Stepwise redesign of a minibinder against shikimate kinase: what the site asks of each side chain

The target is shikimate kinase from Persicobacteraceae, an enzyme that uses ATP to phosphorylate shikimate on the route to aromatic amino acids. The chemical problem is a patch of mixed character. The target's V26, L166 and L170 offer greasy surface, but the acidic residues E163, D171, E173 and D178 are scattered around it, with the basic R2 and R22 nearby. Beside them runs a tail segment, Y174-P175-A176, with an aromatic ring and exposed backbone. A binder has to cover the greasy parts without leaving the charges unanswered.

Target sequence: MRNKKIFLMGMPSSGKTTLGKRVAPVLNLPFLDLDHVIEQSEGMSIPDIFKEKGEDYFRKTEARLLREVTEKEDMFLLSCGGGTPCYHDGIDFMNGHGLTVFIDVPAEELTKRMVGRGTETRPLFTGMETTRLLNELRERIDTRLPHYSKAKIQIKGESIDPEMVLGAILDEEYPAID

The starting binder is a 67-residue minibinder that meets this patch with two helices and the loop between them. On helix 1, the binder's L4 and L5 lie against V26, R11 and K15 form salt bridges with D171, and L12 touches Y174. On helix 2, N27, R30, I31, E34 and R37 run along the tail and back towards V26 and N28.

Starting binder: MEDLLIAAFERLMRKLIRHGARMSARNRERIKTELRRQADALDAIATTPAGHAGVAETRRFLREWRP

Folding the sequences together gives this model.
């Protein structure tokens, strides 16, 4: 393959981590999760980092560890955080070091996935809370989309499966016309 | 994993069949090298008839196909 480093990006609940775990072995690439790298490096969960150290600290740490992993590792498929492309020139950095893939799931489908984690007797979200969640996701996508749309590959859909991701990567890496 | 490997080499074999005569020799060889790797990977893990058939089909293609 021309690119030994592949970066998956997308909103939380887009499935990028699960898709990356399925696709990476087929491409003979180690799978890495940047959120896991951050939590291991800090010795605390990401929610606790935000709570105790703040967002500015988190974004600086995220940007630093993205660069350290990319420089240290020879090859990977990396699932990055939802904000990773959006801060400290993250998308431009990733585009300079490998193949970027945006898993573009609509806000309505993301909302369904997040709401569906509850049970019928103890739902995580009420109807008003579901509408609020949808609006928050739309606003966040609008803010992030200028960064996500710089990805070299963009895959849009409500039901994006590993074969779709794998096929898009193979088509980019092994074009019919070189 | 078997299904994704089968999908992967089927996609690349179709690309050689459809476009191979117009490709550079270097690009054809890059794709054939990846097909060989995928066949070896599937051979190492295959437990289904589809997996075993996929390995045999891909290896036959690599022996016989010419642009």
């Amino acid at each position: 393959m021309r690119n030994k480093k592949i970066f998956l990006m997308g909103m939380p609940s887009s499935g990028k981590t699960t898709l990356g775990k399925r696709v990476a072995p087929v491409l003979n690439l180690p799978f890495l999760d940047l959120d896991h790298v951050i939590e291991q490096s800090e010795g605390m969960s990401i929610p606790d980092i935000f709570k105790e150290k703040g967002e500015d600290y988190f974004r600086k740490t995220e940007a630093r560890l993205l660069r350290e992993v990319t420089e240290k590792e020879d090859m990977f498929l990396l699932s990055c955080g939802g904000g990773t492309p959006c801060y400290h020139d993250g998308i431009d950095f990733m585009n300079g070091h490998g193949l970027t893939v945006f898993i573009d799931v609509p806000a309505e489908e993301l909302t369904k996935r997040m709401v569906g984690r509850g049970t019928e007797t103890r739902p995580l979200f009420t109807g008003m809370e579901t509408t609020r969640l949808l609006n928050e996701l739309r606003e966040r996508i609008d803010t992030r989309l200028p960064h996500y749309s710089k990805a070299k590959i963009q895959i849009k859909g409500e039901s994006i499966d590993p074969e779709m991701v794998l096929g898009a990567i193979l088509d980019e890496e092994y074009p019919a016309i070189d | 994993m078997e299904d994704l490997l089968i999908a992967a080499f089927e996609r690349l074999m179709r690309k050689l069949i459809r476009h191979g005569a117009r490709m550079s020799a270097r690009n054809r060889e890059r794709i054939k090298t990846e097909l060989r790797r995928q066949a070896d990977a599937l051979d190492a893990i295959a437990t289904t008839p589809a997996g075993h058939a996929g390995v045999a089909e891909t290896r036959r293609f690599l022996r016989e196909w010419r642009p």

Structures and binding outcomes alike were computed, and nothing here was measured in the lab. Each step below is compared with the template, meaning the best design up to that point.

1. The first step was R37V, on the binder's helix 2, and it is predicted to impair binding severely. In the template, R37 hydrogen-bonded to the backbone of the target's V26 and rested against N28. V37 kept no steady contact with the target, and the binder's M1 also lost its touch on V26. The likely reason is polarity: valine's side chain cannot hydrogen-bond. The template stayed as it was.

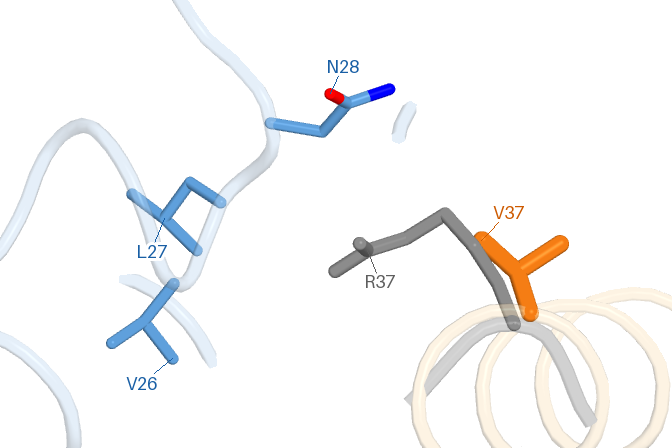
Close-up of R37V, with the target's V26, L27 and N28 in blue, the old side chain in gray and the new one in orange. Dashes in these pictures mark polar contacts in a single prediction; the text counts only contacts that most of the models share.

2. Next came E34Q, also on helix 2. Predicted binding is far weaker. E34 hydrogen-bonded to the target's Y174 and lay against it, and Q34 did both as well. What went missing was elsewhere: M1's contact with V26 and R37's hydrogen bond to the V26 backbone. Glutamine is nearly the same size as glutamate but has no charge, so the lost negative charge may matter, though the contacts at this position don't show how. The template was kept.

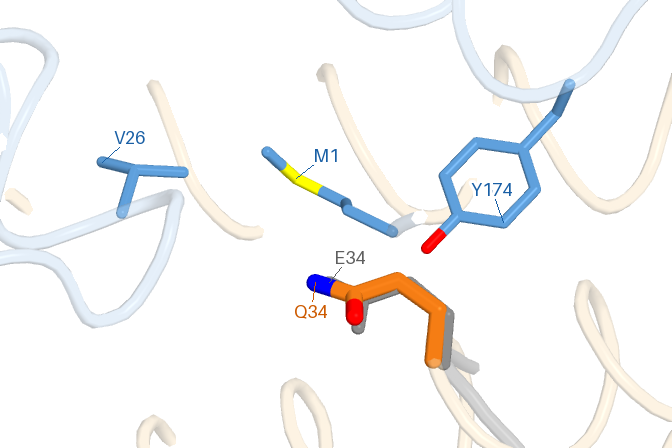
Close-up of E34Q, with the target's M1, V26 and Y174.

3. N27R changed the first part of the binder's helix 2, and it is predicted to destabilize the complex strongly. N27 hydrogen-bonded to the backbone of the target's P175 and sat against D178. The arginine variant could not be placed reliably, so its own contacts can't be read. Charge alone would not predict this, since D178 is acidic; arginine's greater bulk is a more plausible cause. N27 stayed in the template.

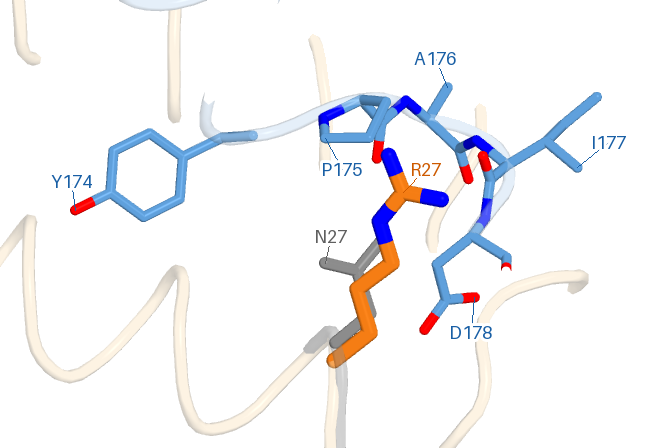
Close-up of N27R, laid onto the earlier design's pose, with the target's Y174, P175, A176, I177 and D178.

4. This step paired H19Y, towards the end of helix 1, with M23I in the loop. Together they are predicted to weaken binding greatly. Both original side chains touched the target's A176. With the pair in place, the model gave no dependable arrangement at the interface. Both mutations changed the shape of the side chains facing one small alanine, which may be the trouble, but the pair can't say which mutation did the damage. Neither was carried forward.

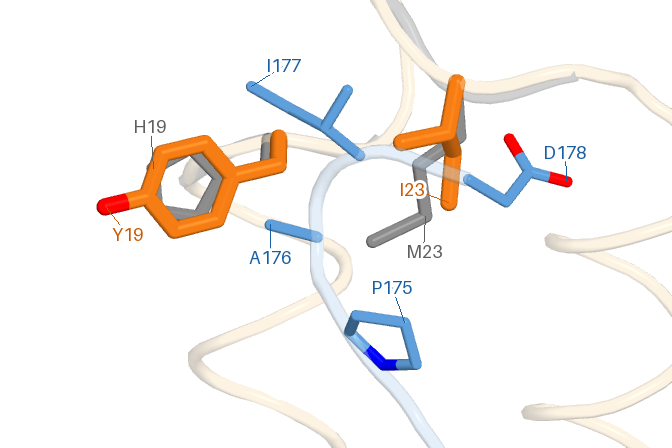
Close-up of H19Y and M23I, laid onto the earlier design's pose, with the target's P175, A176, I177 and D178.

5. R26Y + E34L came next, both on helix 2, and predicted binding fell far below the template's. Residue 26 was only marginally near the target's D178 before and after. L34 still lay against Y174 but lost the hydrogen bond, as a leucine side chain must. Contacts also vanished at three unchanged binder residues: L5 with V26, L12 with Y174, and R37 with the V26 backbone. The two mutations can't be separated here. The template was unchanged.

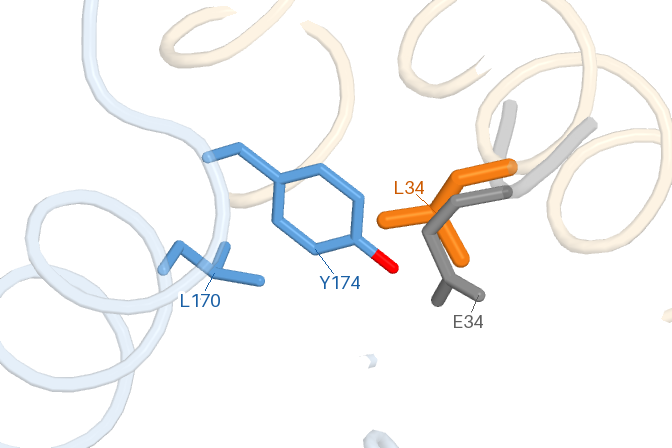
Close-up of E34L, with the target's L170 and Y174.

6. L4V trimmed a side chain near the start of the binder's helix 1. The complex is predicted to be strongly destabilized. L4 had reached the target's R22, V26, P162, E163 and L166, making it one of the best-connected residues in the interface. V4 gave no trustworthy pose. Valine is just as greasy but smaller, so the inference is that this spot needs leucine's extra length. L4 was retained.

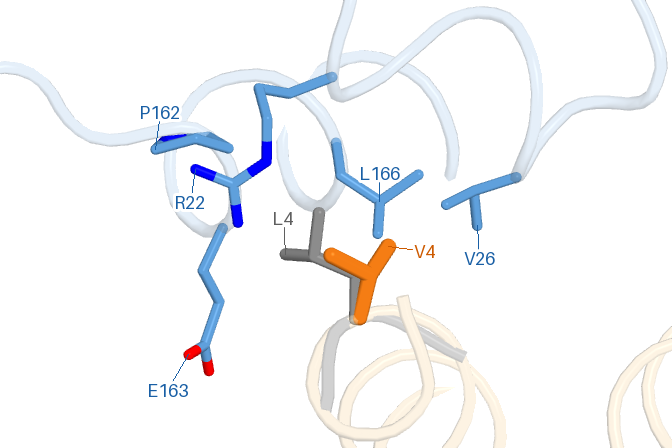
Close-up of L4V, laid onto the earlier design's pose, with the target's R22, V26, P162, E163 and L166.

7. R11Y + E34L is predicted to impair binding by a wide margin. The binder's R11 made a salt bridge with the target's D171, hydrogen-bonded to the G167 backbone and lay against G167 and L170. Y11 kept L170 and hydrogen-bonded to D171, but being uncharged it could not replace the salt bridge. There were gains too: K15 reached the Y174 backbone, Q38 the V26 backbone, and L12 moved from Y174 to L170. Those did not compensate, and the blame can't be divided between the two mutations. The template held.

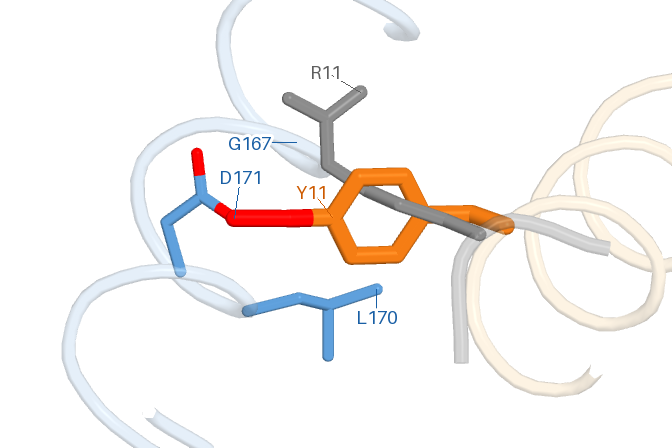
Close-up of R11Y, with the target's G167, L170 and D171.

8. L5F enlarged a greasy side chain on helix 1, and predicted binding is stronger. Both L5 and F5 lay against the target's V26. M1 and L4 of the binder gave up their own contacts with V26, so the gain isn't a matter of more contacts. A reasonable inference is that the larger aromatic ring covers the greasy valine better by itself. F5 became part of the template.

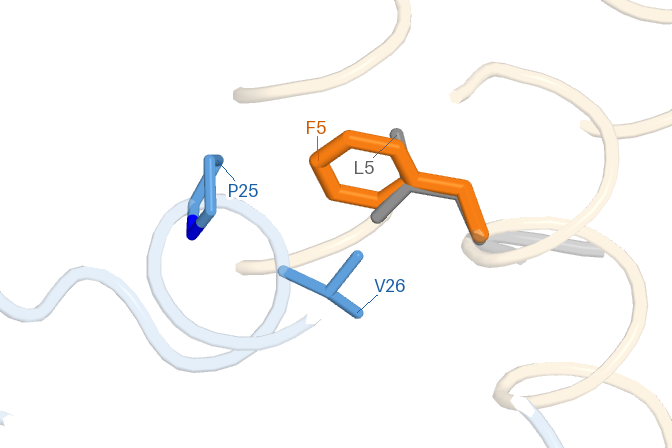
Close-up of L5F, with the target's P25 and V26.

9. F5Q + R30I was then tried on that template, and it is predicted to weaken binding severely. F5 covered V26. R30, on helix 2, touched the target's R2 and Y174 and hydrogen-bonded to the E173 backbone, although its charge sat close to the like charge of R2. Neither new residue could be placed with any confidence. Swapping a ring for a polar amide against V26 is an obvious suspect, but R30I changed at the same time. F5 and R30 remained.

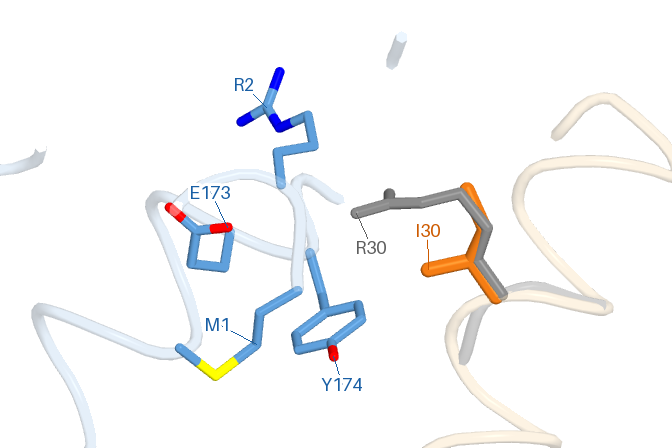
Close-up of R30I, laid onto the earlier design's pose, with the target's M1, R2, E173 and Y174.

10. F9M + N27H is predicted to stabilize the complex by a large margin. Residue 9, on helix 1, had no steady contact with the target before or after. H27 kept the hydrogen bond to the P175 backbone and the contact with D178, and added contacts with Y174 and P175, plausibly because its ring offers more surface than asparagine. The binder's A8 gained L166, and the backbone of S24 hydrogen-bonded to D178. E34 lost its hydrogen bond to Y174, and R37 lost N28. The contacts point to H27, but M9 was never tested apart from it. Both entered the template.

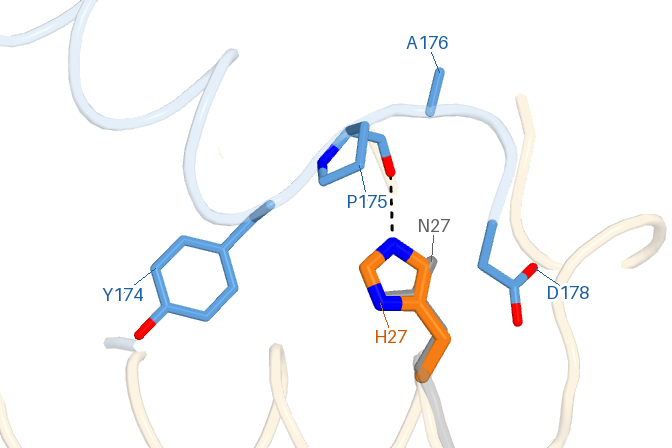
Close-up of N27H, with the target's Y174, P175, A176 and D178.

11. H19I returned to the end of helix 1, this time alone. Predicted binding is much weaker. H19 touched the target's A176, and I19 had no reliable pose. Isoleucine lacks histidine's polar ring, which may count here, but a single contact with an alanine does not really explain so large a loss. The template kept H19.

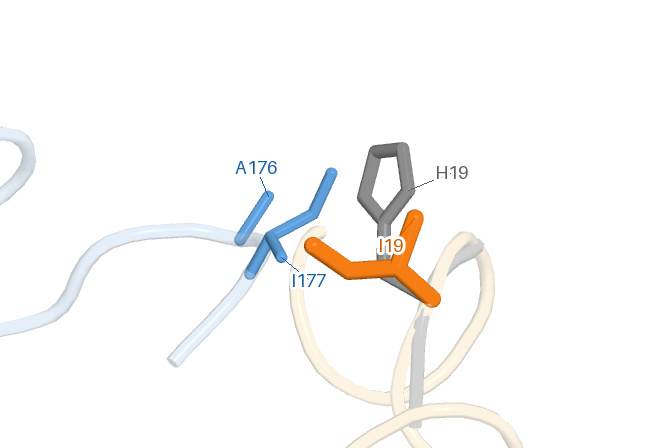
Close-up of H19I, laid onto the earlier design's pose, with the target's A176 and I177.

12. A7M + R37A is predicted to impair binding, plainly though not drastically. On helix 1, M7 kept A7's contact with the target's E163 and added L166. On helix 2, A37 lost the hydrogen bond to the V26 backbone, which its short, nonpolar side chain cannot make. R11 also lost its bond to the G167 backbone, while E34 regained Y174. Extra greasy contact from M7 did not make up for the rest, and its separate effect is unknown. Both mutations were dropped.

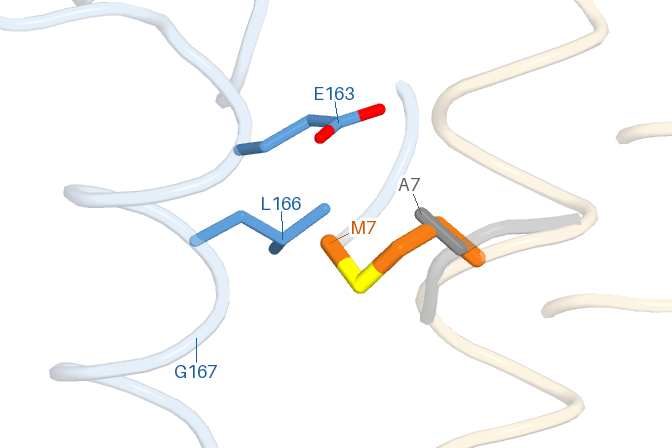
Close-up of A7M, with the target's E163, L166 and G167.

13. With R30H, predicted binding is about the same. H30 still lay against the target's Y174, but the hydrogen bond to the E173 backbone was gone. R37 picked up N28 again. One possible reading is that easing the arginine's crowding with R2 offset the lost hydrogen bond. With no clear gain, the template kept R30.

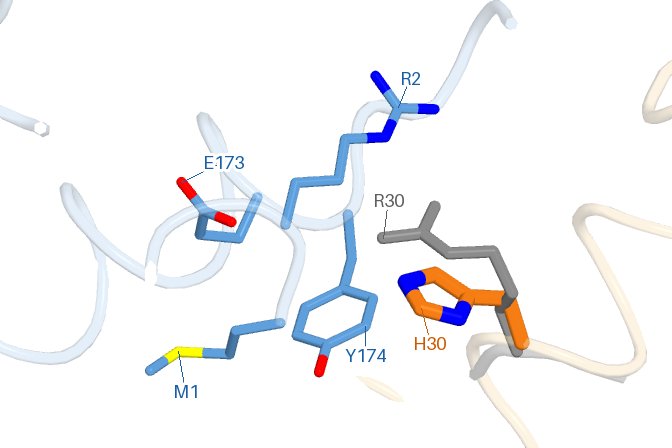
Close-up of R30H, with the target's M1, R2, E173 and Y174.

14. L12A cut back a greasy side chain in the middle of helix 1, and it is predicted to destabilize the complex strongly. L12 had been lying against the target's Y174. A12 gave no pose worth reading. Alanine is much smaller, so the likely cost is lost greasy cover over the tyrosine. L12 stayed.

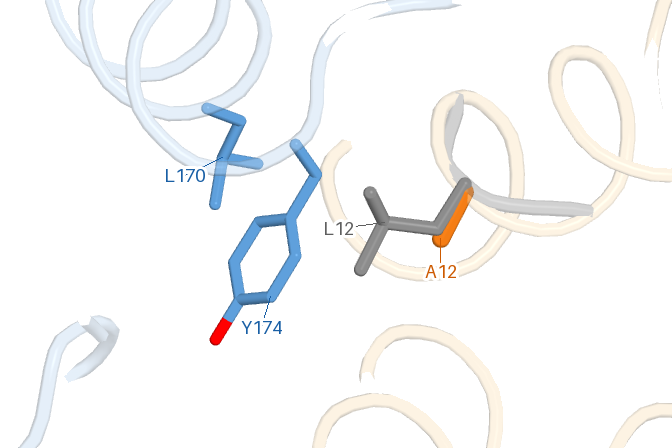
Close-up of L12A, laid onto the earlier design's pose, with the target's L170 and Y174.

15. I17T, on helix 1, is predicted to improve binding. Neither I17 nor T17 had a steady contact with the target, and the one listed change was the binder's R37 touching N28 again. That is thin evidence, so the contacts don't explain the gain. T17 joined the template.

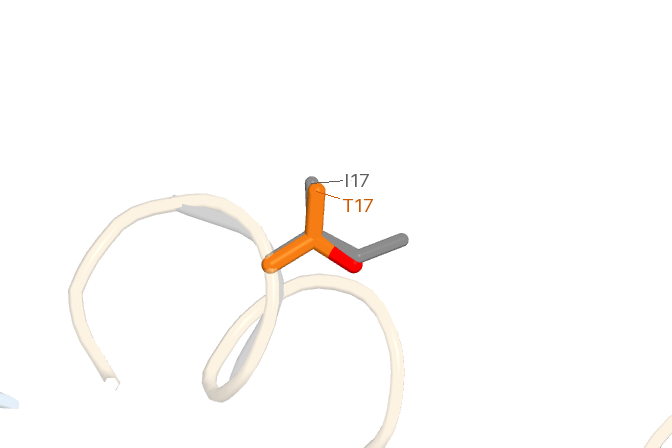
Close-up of I17T, where no target residue is close enough to be drawn.

16. K15A removed a charged side chain from helix 1. Predicted binding dropped far below the template's. K15 had formed a salt bridge with the target's D171 and lain against Y174; A15 kept no steady contact. Losing a positive charge opposite an acidic residue is the straightforward inference. K15 was kept.

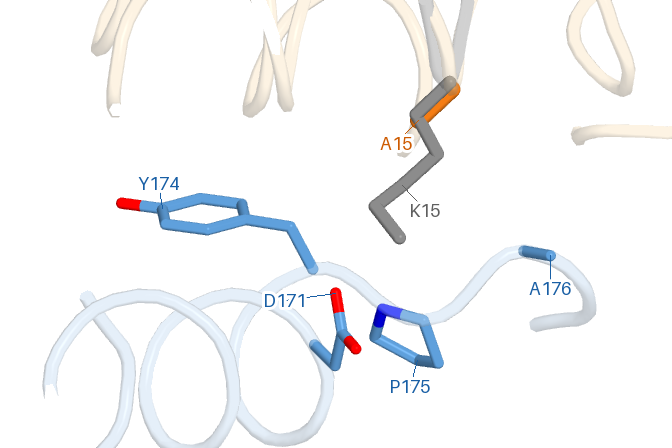
Close-up of K15A, with the target's D171, Y174, P175 and A176.

17. A8F + R37F is predicted to weaken binding drastically. F8, on helix 1, widened A8's contact with the target's L166 to include V26 and L170. F37 kept N28 but lost the hydrogen bond to the V26 backbone. The whole binder shifted, and R11 lost its bond to the G167 backbone. The bulk of F8 may have forced that shift, though the pair leaves this open. Neither mutation was accepted.

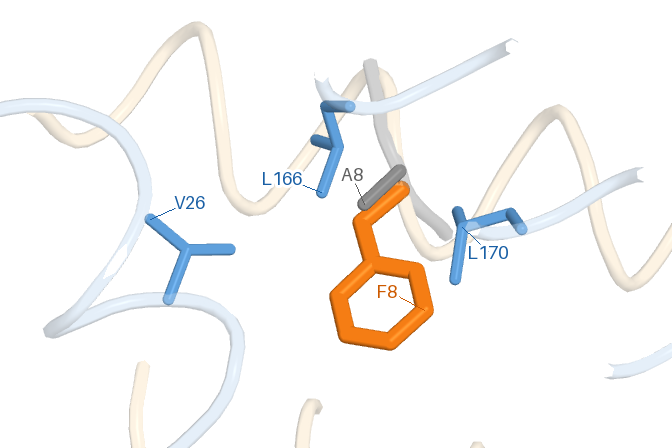
Close-up of A8F, with the target's V26, L166 and L170.

The best design is therefore the template from step 15, carrying L5F, F9M, N27H and I17T. Its predicted binding is far stronger than the starting binder's.

Final binder: MEDLFIAAMERLMRKLTRHGARMSARHRERIKTELRRQADALDAIATTPAGHAGVAETRRFLREWRP

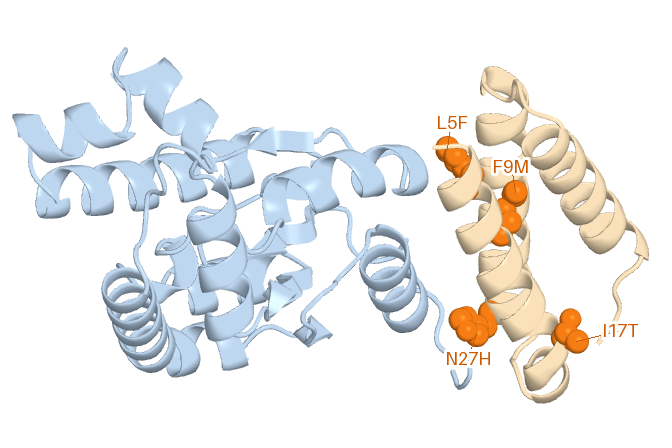
The whole final complex, with the target in pale blue, the binder in pale orange and the side chains that differ from the start as orange spheres.

What does this target want from a binder? On helix 1, the predictions favor leucine at 4 and 12, where smaller greasy residues did badly, and phenylalanine at 5 against V26. They favor a positive charge at 15 facing D171. R11 makes the same kind of salt bridge, but its only replacement was tested alongside E34L, so its own weight is less certain. Histidine at 19 is worth keeping, even if its contacts don't say why.

On helix 2, residue 27 should reach the P175 backbone and lie along the tail. Histidine looks good there, with the caveat that it arrived together with F9M, while arginine looks poor. Keep glutamate at 34: every replacement came out far worse, although only E34Q was tested alone, and the hydrogen bond to Y174 can't be the whole story, since the template improved without it. Keep arginine at 37 for the V26 backbone; valine failed alone, and alanine and phenylalanine failed in company. Position 30 is more forgiving, at least towards histidine.

Avoid trading charged or hydrogen-bonding side chains for greasy ones at 15 and 37, and don't assume that more greasy contact at 7 or 8 will pay for losses elsewhere. Finally, residues that don't touch the target can still matter: I17T is predicted to help for reasons the interface does not reveal.